Designing a minibinder against a DUF86 domain protein

The site on this target, a DUF86 domain-containing protein from the Patescibacteria group, posed a problem of mixed chemistry. Leucines, valines and glycines lay on a largely helical surface among asparagines and charged side chains, so a binder had to cover the nonpolar parts without leaving polar groups buried and unpaired. All structures and binding effects described here were inferred by computation, and none was observed experimentally.

Target sequence: MTAAKYTLATHLNHLRQFTKKQKEYQKKVSQKTFLTDEMAQDALLKSLERVLESVITISNMIIAEEDFKKPETKQNAFEILASEKVITKILSKKLEGVAGFRNILIHDYIDLNLKLAYRNAVKSMPVFDEFSKQIARHIKKS

Starting binder, 88 residues: MDDLFELAENGSDDDKVELLLYILKQVGKGIGDKSVTKETAREWYDKNLKGKSEEAKKDFRIFLAFSISEFIDDEEDREKALKLVKFL

Folding the sequences together gives this model.
């Protein structure tokens, strides 16, 4: 296993651990609790941020190691990975949606935003699991 | 507003707020939220679309498309919302 492949595998393990932690928080924190308990809000959203940050880190590591186009060329990291067939186009679109959701959360405090935040966090878990699977396949092939 | 697409073609700020109101109400219905008002839609428009860069507006439209796809159960309503979001 090359040093780059070993490092990627380590980051993938961290992503899987962060996703598992987020799922545990979602089991402990109901939507009702999330809407009314600021500590629960902070814990769940911070944990979600960590998962997304790990996804972005892995994406950028692959782009750099494979010498793909840089994100600033009008394509985000997920679009680049999809164009190079590291991930599917469908997964790329879902990841963009999850990333966009995080950006909206930072700036909105209304009740719809909190309900939508909780429901999107739940819907994001399969997206992260699928990313982990497709990255694992990429590591095996490279 | 029987034809939201006529509002979309006009493209005024007020028309876009009406489009966003429709989308947010449909998404809200899918997640069990009935609190969306015109003031809610105005706040979201001002915060995410009005005067924003094309990149920021694109991010918001992508987020809305994801939410539409995940939370609007009725296929006809979902397809309508997905078409309308492109005008924001």
């Amino acid at each position: 296993m090359t040093a780059a492949k070993y490092t990627l595998a380590t980051h993938l393990n961290h992503l899987r651990q962060f996703t598992k932690k987020q799922k545990e928080y979602q089991k402990k924190v109901s939507q009702k609790t999330f809407l009314t308990d600021e500590m629960a809000q902070d814990a769940l959203l911070k944990s979600l941020e960590r998962v997304l940050e790990s996804v972005i880190t892995i994406s950028n590591m692959i782009i750099a190691e494979e010498d793909f186009k840089k994100p600033e060329t009008k394509q985000n990291a997920f679009e680049i990975l999809a164009s190079e067939k590291v991930i599917t186009k469908i997964l790329s679109k879902k990841l963009e949606g999850v990333a966009g959701f995080r950006n909206i959360l930072i700036h909105d405090y209304i009740d719809l935003n909190l309900k939508l935040a909780y429901r999107n966090a739940v819907k994001s878990m399969p997206v992260f699991d699928e990313f982990s699977k497709q990255i694992a396949r990429h590591i095996k092939k490279s | 507003m029987d034809d939201l697409f006529e509002l979309a073609e006009n493209g005024s700020d007020d028309d876009k707020v009406e489009l966003l109101l429709y989308i947010l109400k449909q998404v809200g219905k899918g997640i069990g939220d009935k609190s969306v008002t015109k003031e809610t839609a105005r706040e979201w428009y001002d915060k995410n679309l009005k005067g924003k860069s094309e990149e920021a507006k694109k991010d918001f439209r992508i987020f809305l498309a994801f939410s539409i796809s995940e939370f609007i159960d009725d296929e006809e309503d979902r397809e309508k919302a997905l078409k309308l979001v492109k005008f924001l």

Each mutant was compared with the parent, meaning the best design up to that point.

The first mutant had arginine in place of binder Val27, glutamine in place of Glu70 and isoleucine in place of Phe71. Val27, on helix 2, had rested on target Leu116. On helix 4, Glu70 had grazed target Lys123, and Phe71 had covered target Leu116, Arg119, Asn120 and Lys123. The mutant came out far behind in the prediction and could not be placed reliably on the target. A charge next to Leu116 was a plausible cause, though the mutations were not separated.

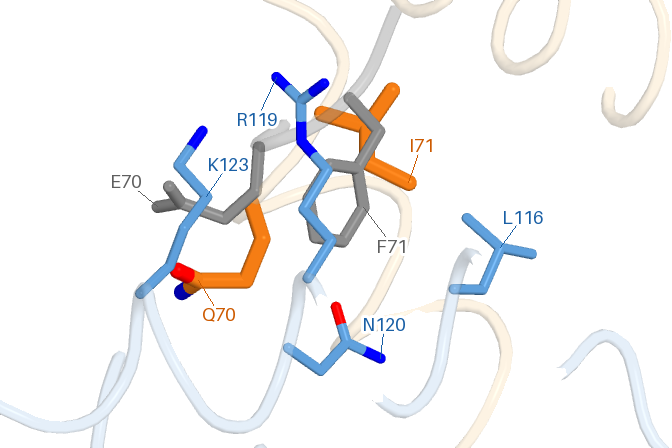
Isoleucine in place of Phe71 and glutamine in place of Glu70, with old side chains gray, new ones orange, and target Leu116, Arg119, Asn120 and Lys123 blue. Each close-up shows one of several predicted models, with close polar atoms joined by dashes; the discussion ignores those that don't recur across predictions.

Next came glutamine in place of Gly30, a helix 2 residue that had just reached target Arg119. This mutant fell behind the parent in the prediction. Gln30 found no lasting partner on the target, and the contacts did little to explain the loss. Glycine may have suited the backbone near the end of the helix.

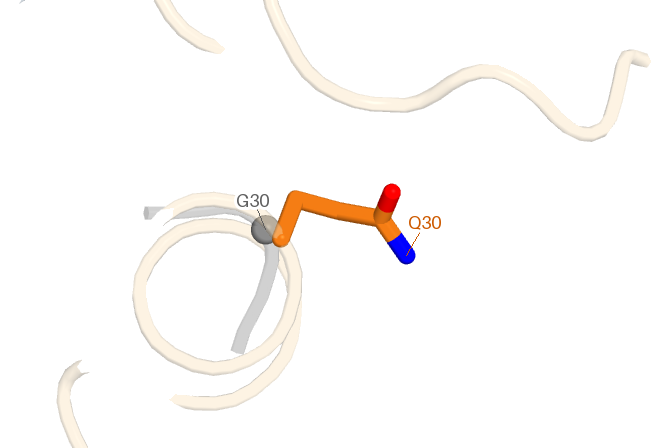
Glutamine in place of Gly30, with no target residue near enough to draw.

Phenylalanine in place of Trp44 was paired with glycine in place of Phe71. Trp44, on helix 3, had lain against target Ile110 and Asn113, and Phe71 against the target patch around Arg119. The prediction put the pair level with the parent, which was kept. Phe44 held the same partners and added target Leu112, while Gly71 hardly reached Arg119. Binder Ile31 lost its backbone hydrogen bond to Arg119, but binder Phe66 and Glu70 settled against target Lys123, so repacking may have offset the missing ring.

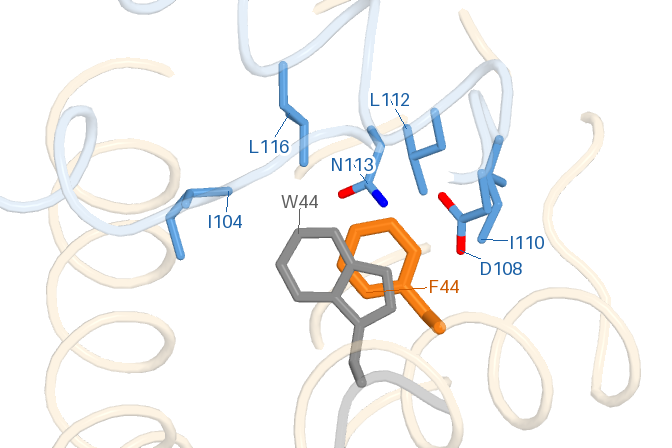
Phenylalanine in place of Trp44, near target Ile110, Leu112 and Asn113.

Another mutant carried tyrosine in place of Ile31. This helix 2 isoleucine had nestled among target Leu112, Lys115, Leu116 and Arg119, with its backbone hydrogen-bonded to Arg119. Tyrosine came out behind in the prediction. No dependable binding arrangement emerged, suggesting that the long ring did not fit where a compact, branched side chain had.

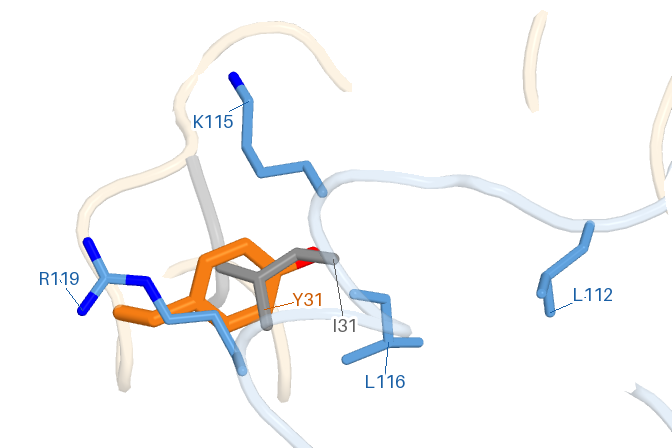
Tyrosine in place of Ile31, with target Leu112, Lys115, Leu116 and Arg119.

Glutamine in place of Asp33 came with serine in place of Asp59. Asp33, in a binder loop, had touched target Leu112 and formed a salt bridge with Lys115, while Asp59 on helix 4 had skimmed target Gly100 and Asn103. The predicted result was about even, and the parent stayed. Gln33 hydrogen-bonded to Lys115, as did the backbone of binder Gly32, and Ser59 bonded to Asn103. Neutral hydrogen bonds apparently could stand in for the salt bridge.

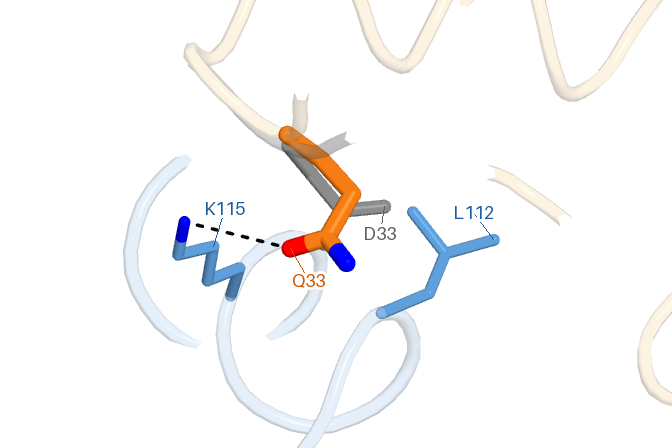
Glutamine in place of Asp33, beside target Leu112 and Lys115.

The next mutant combined asparagine in place of Asp33, leucine in place of Phe63 and arginine in place of Ser67. Asp33 had paired with target Lys115. On helix 4, Phe63 had covered target Gly100, Phe101, Ile104 and Leu116, and Ser67 had also touched Leu116. In the prediction this combination landed far behind, with no trustworthy placement. A long, charged arginine in a serine's space was a reasonable suspect, but it was not tested alone.

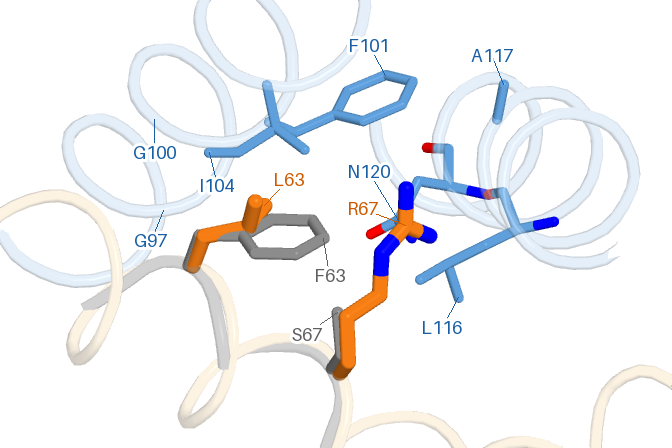
Leucine in place of Phe63 and arginine in place of Ser67, laid onto the parent's pose near target Phe101, Ile104, Leu116 and Asn120.

Leucine in place of Phe63 appeared again, with phenylalanine in place of Leu24 and aspartate in place of Phe71. Leu24, on helix 2, had leaned on target Leu112, and both original phenylalanines had reached target Leu116. The mutant came out far behind in the prediction, and its position on the target was uncertain. Crowding at Leu112 or a carboxylate beside Leu116 could have contributed.

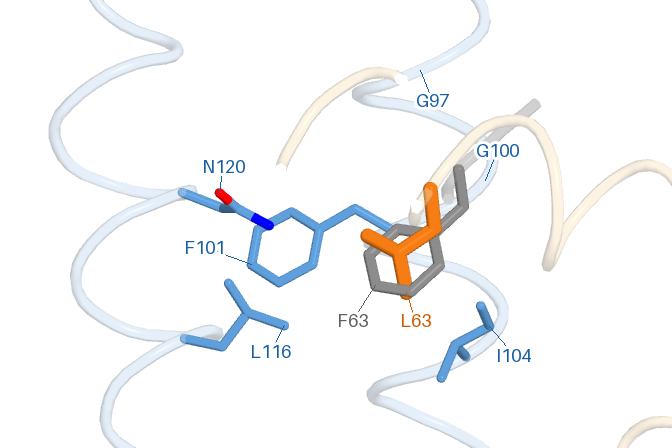
Leucine in place of Phe63, with target Gly100, Phe101, Ile104 and Leu116.

Helix 4 then received methionine in place of Lys58, valine in place of Phe66 and methionine in place of Glu70. Lys58 had lacked a regular partner, Phe66 had lain across target Gly97, Val98 and Asn120, and Glu70 had brushed target Lys123. The prediction left this mutant far behind, without a convincing complex. Valine is short and a poor helix former, so it may have been unable to replace the ring, although the methionines could not be ruled out.

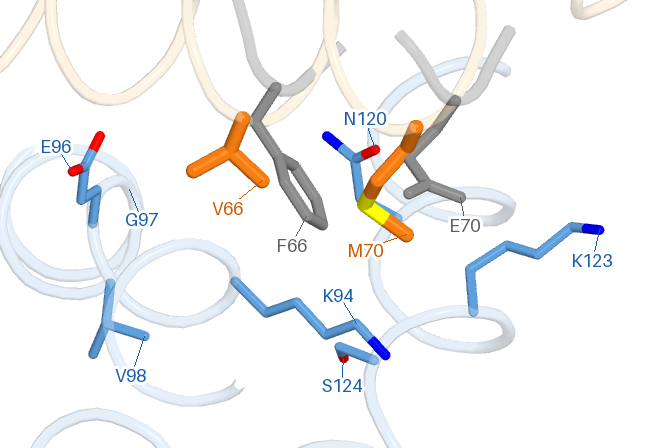
Valine in place of Phe66 and methionine in place of Glu70, near target Gly97, Val98, Asn120 and Lys123.

Valine in place of Ala8 and lysine in place of Arg78 altered binder helices 1 and 5, at positions with no consistent target contact. The mutant came out level in the prediction and was not kept. Neither new residue engaged the target, as might be expected of mild changes outside the interface.

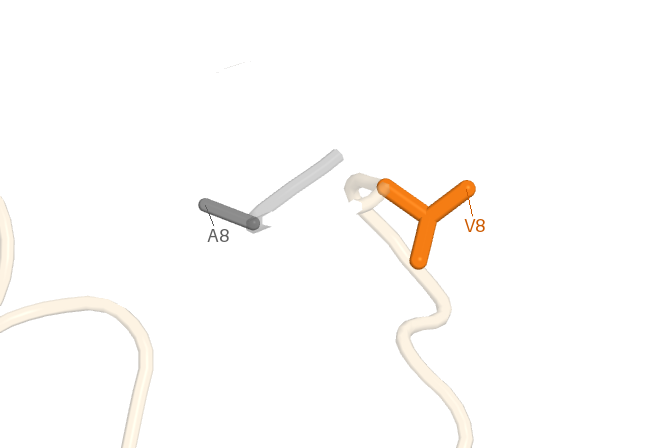
Valine in place of Ala8, with the old binder laid onto the new pose and no target residue close enough to draw.

Tryptophan in place of Asp33, threonine in place of Lys47 and tyrosine in place of Phe63 were tried together. Asp33 had paired with target Lys115, Lys47 on helix 3 had just reached target Asp108, and Phe63 had sat against target Phe101 and Ile104. This set ended far behind in the prediction, and no reliable complex was found. A hydroxyl facing a nonpolar patch or a bulky ring in the loop might have been responsible.

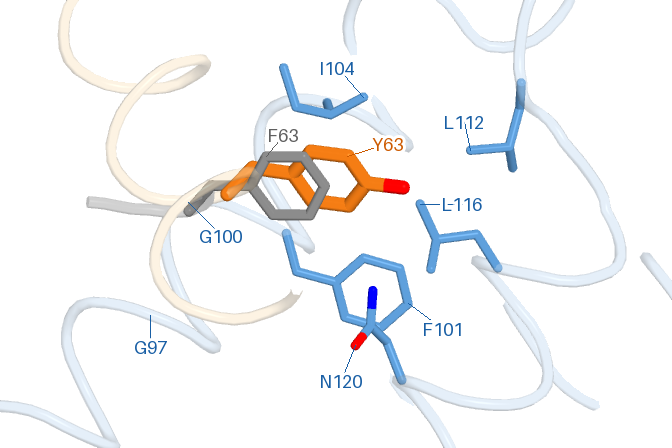
Tyrosine in place of Phe63, near target Gly100, Phe101, Ile104 and Leu116.

Another mutant had lysine in place of Glu9, asparagine in place of Glu70 and tyrosine in place of Phe71. Glu9, on helix 1, had no regular target partner, Glu70 had grazed target Lys123, and Phe71 had covered target Leu116, Arg119, Asn120 and Lys123. It came out far ahead in the prediction and became the parent, with all three mutations. Tyr71 kept the ring's packing and added hydrogen bonds to the Asn120 side chain and the backbone of Arg119 and Asn120. Asn70 also bonded to Asn120 and lay against Lys123, while Lys9 stayed out of the interface. Satisfying polar groups without giving up packing probably explained the gain, though the credit could not be divided.

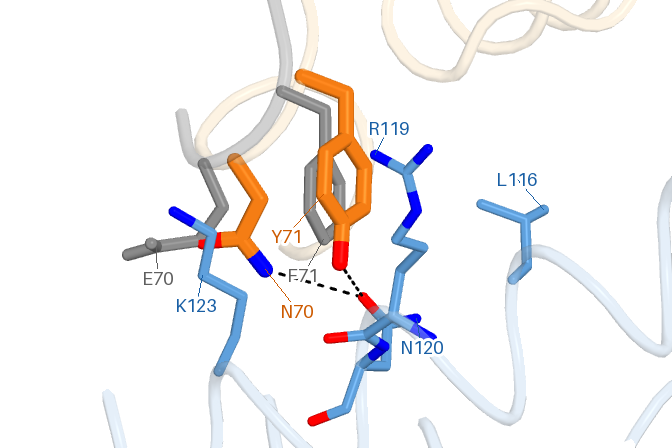
Tyrosine in place of Phe71 and asparagine in place of Glu70, with target Leu116, Arg119, Asn120 and Lys123.

Histidine in place of Phe66 followed. In the new parent, this phenylalanine had spanned target Gly97, Val98, Phe101 and Asn120. The prediction put the mutant behind. His66 retained only Gly97, and binder Ser67 and Asn70 lost their hydrogen bonds to Asn120. Glycine leaves a flat stretch of helix exposed, which the smaller, more polar ring probably covered less well.

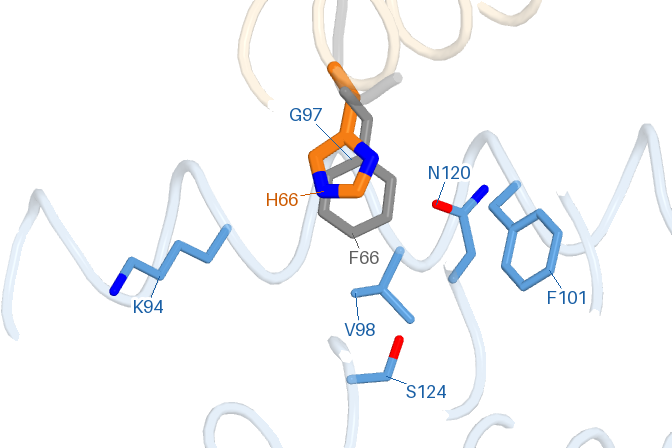
Histidine in place of Phe66, beside target Gly97, Val98, Phe101 and Asn120.

Serine in place of Ile62 changed a helix 4 residue that had only skimmed target Glu96, Gly97 and Gly100. This mutant came out ahead in the prediction and was carried forward. Ser62 sat against Glu96, binder Asp59 hydrogen-bonded to target Asn103, and binder Phe66 reached target Lys123 and Val127 while leaving Phe101. Binder Asn70 gave up its bond to target Asn120. A small polar residue likely suited the neighbouring glutamate and let the helix settle differently.

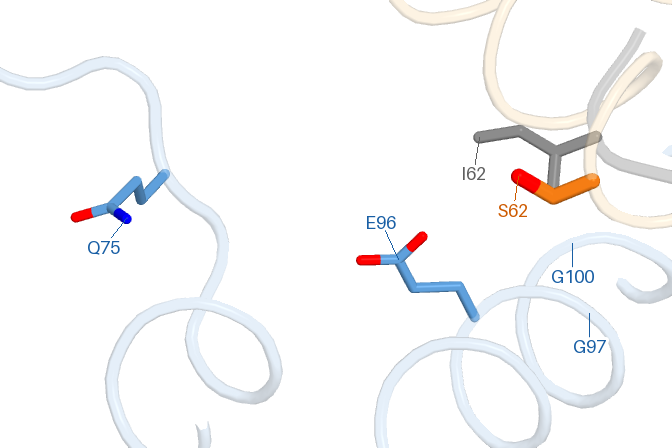
Serine in place of Ile62, near target Glu96, Gly97 and Gly100.

Histidine in place of Asn48 was combined with tyrosine in place of Phe66. Asn48, on helix 3, had brushed target Ile104 and Tyr109, and Phe66 had contacted target Gly97, Val98, Asn120, Lys123 and Val127. Mutant and parent were about level in the prediction, so the parent remained. His48 rested on Ile104, and Tyr66 lost Val127 but hydrogen-bonded to target Ser124 and the Lys123 backbone. The new bonds may only have repaid the lost packing and the cost of taking a hydroxyl out of water.

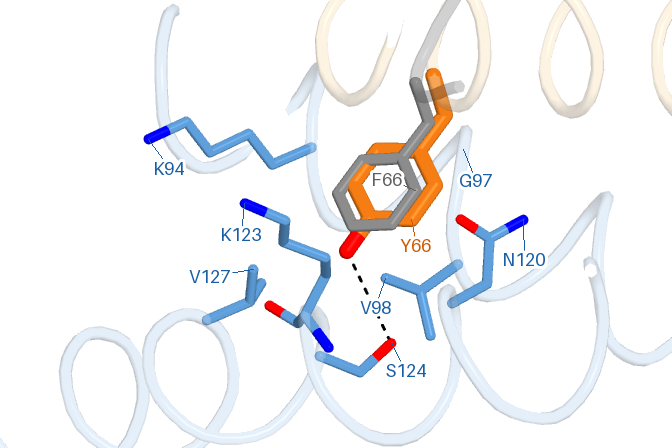
Tyrosine in place of Phe66, with target Gly97, Val98, Lys123 and Ser124.

Arginine in place of Lys58 then accompanied leucine in place of both Phe60 and Phe63. By now Lys58 had formed a salt bridge with target Glu79. Phe60 had touched target Ile104, and Phe63 had touched target Phe101, Ile104 and Leu116. The prediction was roughly a tie, and the mutations were not kept. Arg58 merely grazed target Asn76, but both leucines held Ile104 and Leu63 also held Phe101. A ring at 63 thus seemed dispensable, which cast suspicion on the companion mutations in the earlier Leu63 mutants, although those had a different parent.

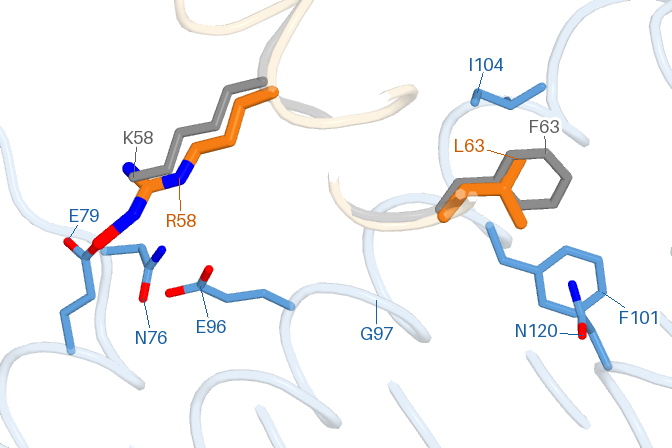
Leucine in place of Phe63 and arginine in place of Lys58, with target Asn76, Glu79, Phe101 and Ile104.

Glutamate in place of Asp14 came with methionine in place of Phe63. Asp14, on helix 2, had made no lasting target contact, whereas Phe63 had lain against target Phe101, Ile104 and Leu116. The pair came out ahead in the prediction and became the parent. Met63 covered target Gly100, Phe101 and Ile104, and the backbone of binder Gly32 bonded to target Lys115, though binder Val27 left Leu116. Flexible methionine may have followed this surface better than a rigid ring. Glu14 stayed off the target, but a contribution from it could not be excluded.

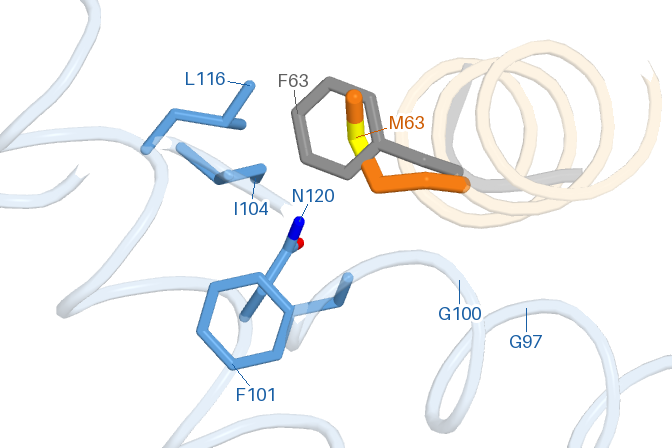
Methionine in place of Phe63, near target Gly100, Phe101, Ile104 and Leu116.

Isoleucine in place of Glu43 was tried with alanine in place of Ser67. Glu43, on helix 3, had sat near the like charge of target Asp108, and Ser67 had hydrogen-bonded to target Asn120. In the prediction the mutant fell behind. Ile43 had no regular partner, Ala67 only brushed target Leu116, and binder Ile31 lost touch with target Leu112. Losing the serine's hydrogen bond may have outweighed any relief of charge repulsion.

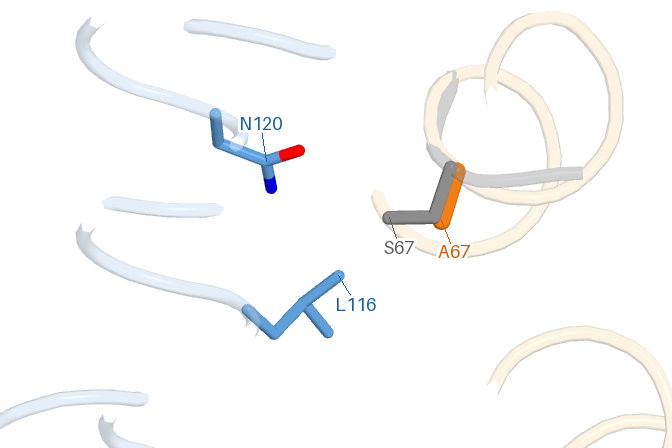
Alanine in place of Ser67, beside target Leu116 and Asn120.

Serine in place of Asn70 was paired with phenylalanine in place of Tyr71. Asn70 had rested on target Lys123, while Tyr71 had packed against target Leu116, Arg119 and Lys123 and hydrogen-bonded to Arg119 and Asn120. This mutant came out behind in the prediction. Ser70 still touched Lys123, and Phe71 covered the same patch without the hydrogen bonds. That supported a role for the tyrosine hydroxyl, though position 70 had changed too.

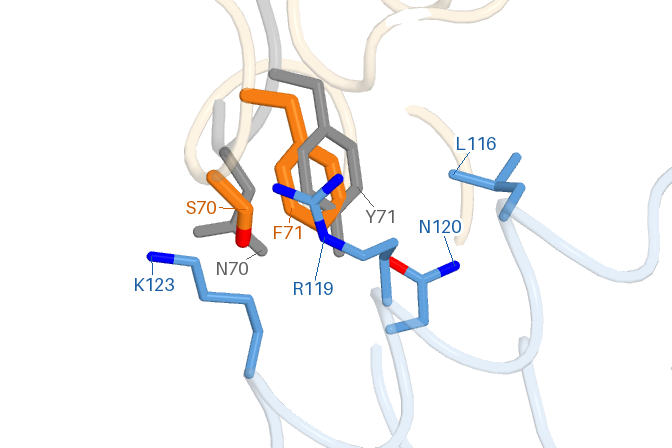
Phenylalanine in place of Tyr71 and serine in place of Asn70, with target Leu116, Arg119, Asn120 and Lys123.

The best design overall differed from the start by Lys9, Glu14, Ser62, Met63, Asn70 and Tyr71. It came out far ahead of the starting binder in the prediction, with a confidently modelled interface.

Final sequence: MDDLFELAKNGSDEDKVELLLYILKQVGKGIGDKSVTKETAREWYDKNLKGKSEEAKKDFRSMLAFSISNYIDDEEDREKALKLVKFL

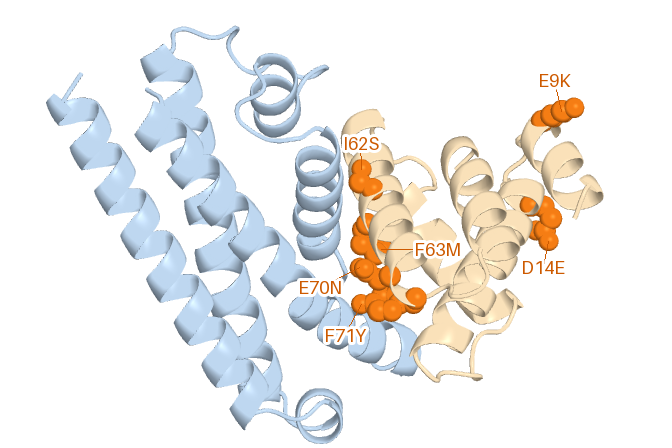
The whole final complex, with the target pale blue, the binder pale orange and the side chains that differ from the start as orange spheres.

The predictions favored a binder whose helix 4 combined nonpolar packing with hydrogen bonds around target Asn120. On that helix they preferred tyrosine at 71 and serine at 67 to bond with Asn120, phenylalanine or tyrosine at 66 over target Gly97 and Val98, and a small polar residue at 62 beside target Glu96. Binder position 63 called for a nonpolar side chain against target Phe101 and Ile104, with methionine in the best design. Binder Leu24, Ile31 and an aromatic residue at 44 covered the patch around target Leu112, while aspartate or glutamine at 33 served target Lys115.

The predictions disfavored tyrosine at binder position 31, histidine at 66 and glutamine at 30. Less certainly, because those mutations came in groups, they also argued against putting charges beside target Leu116 or removing the hydroxyls that reached target Asn120.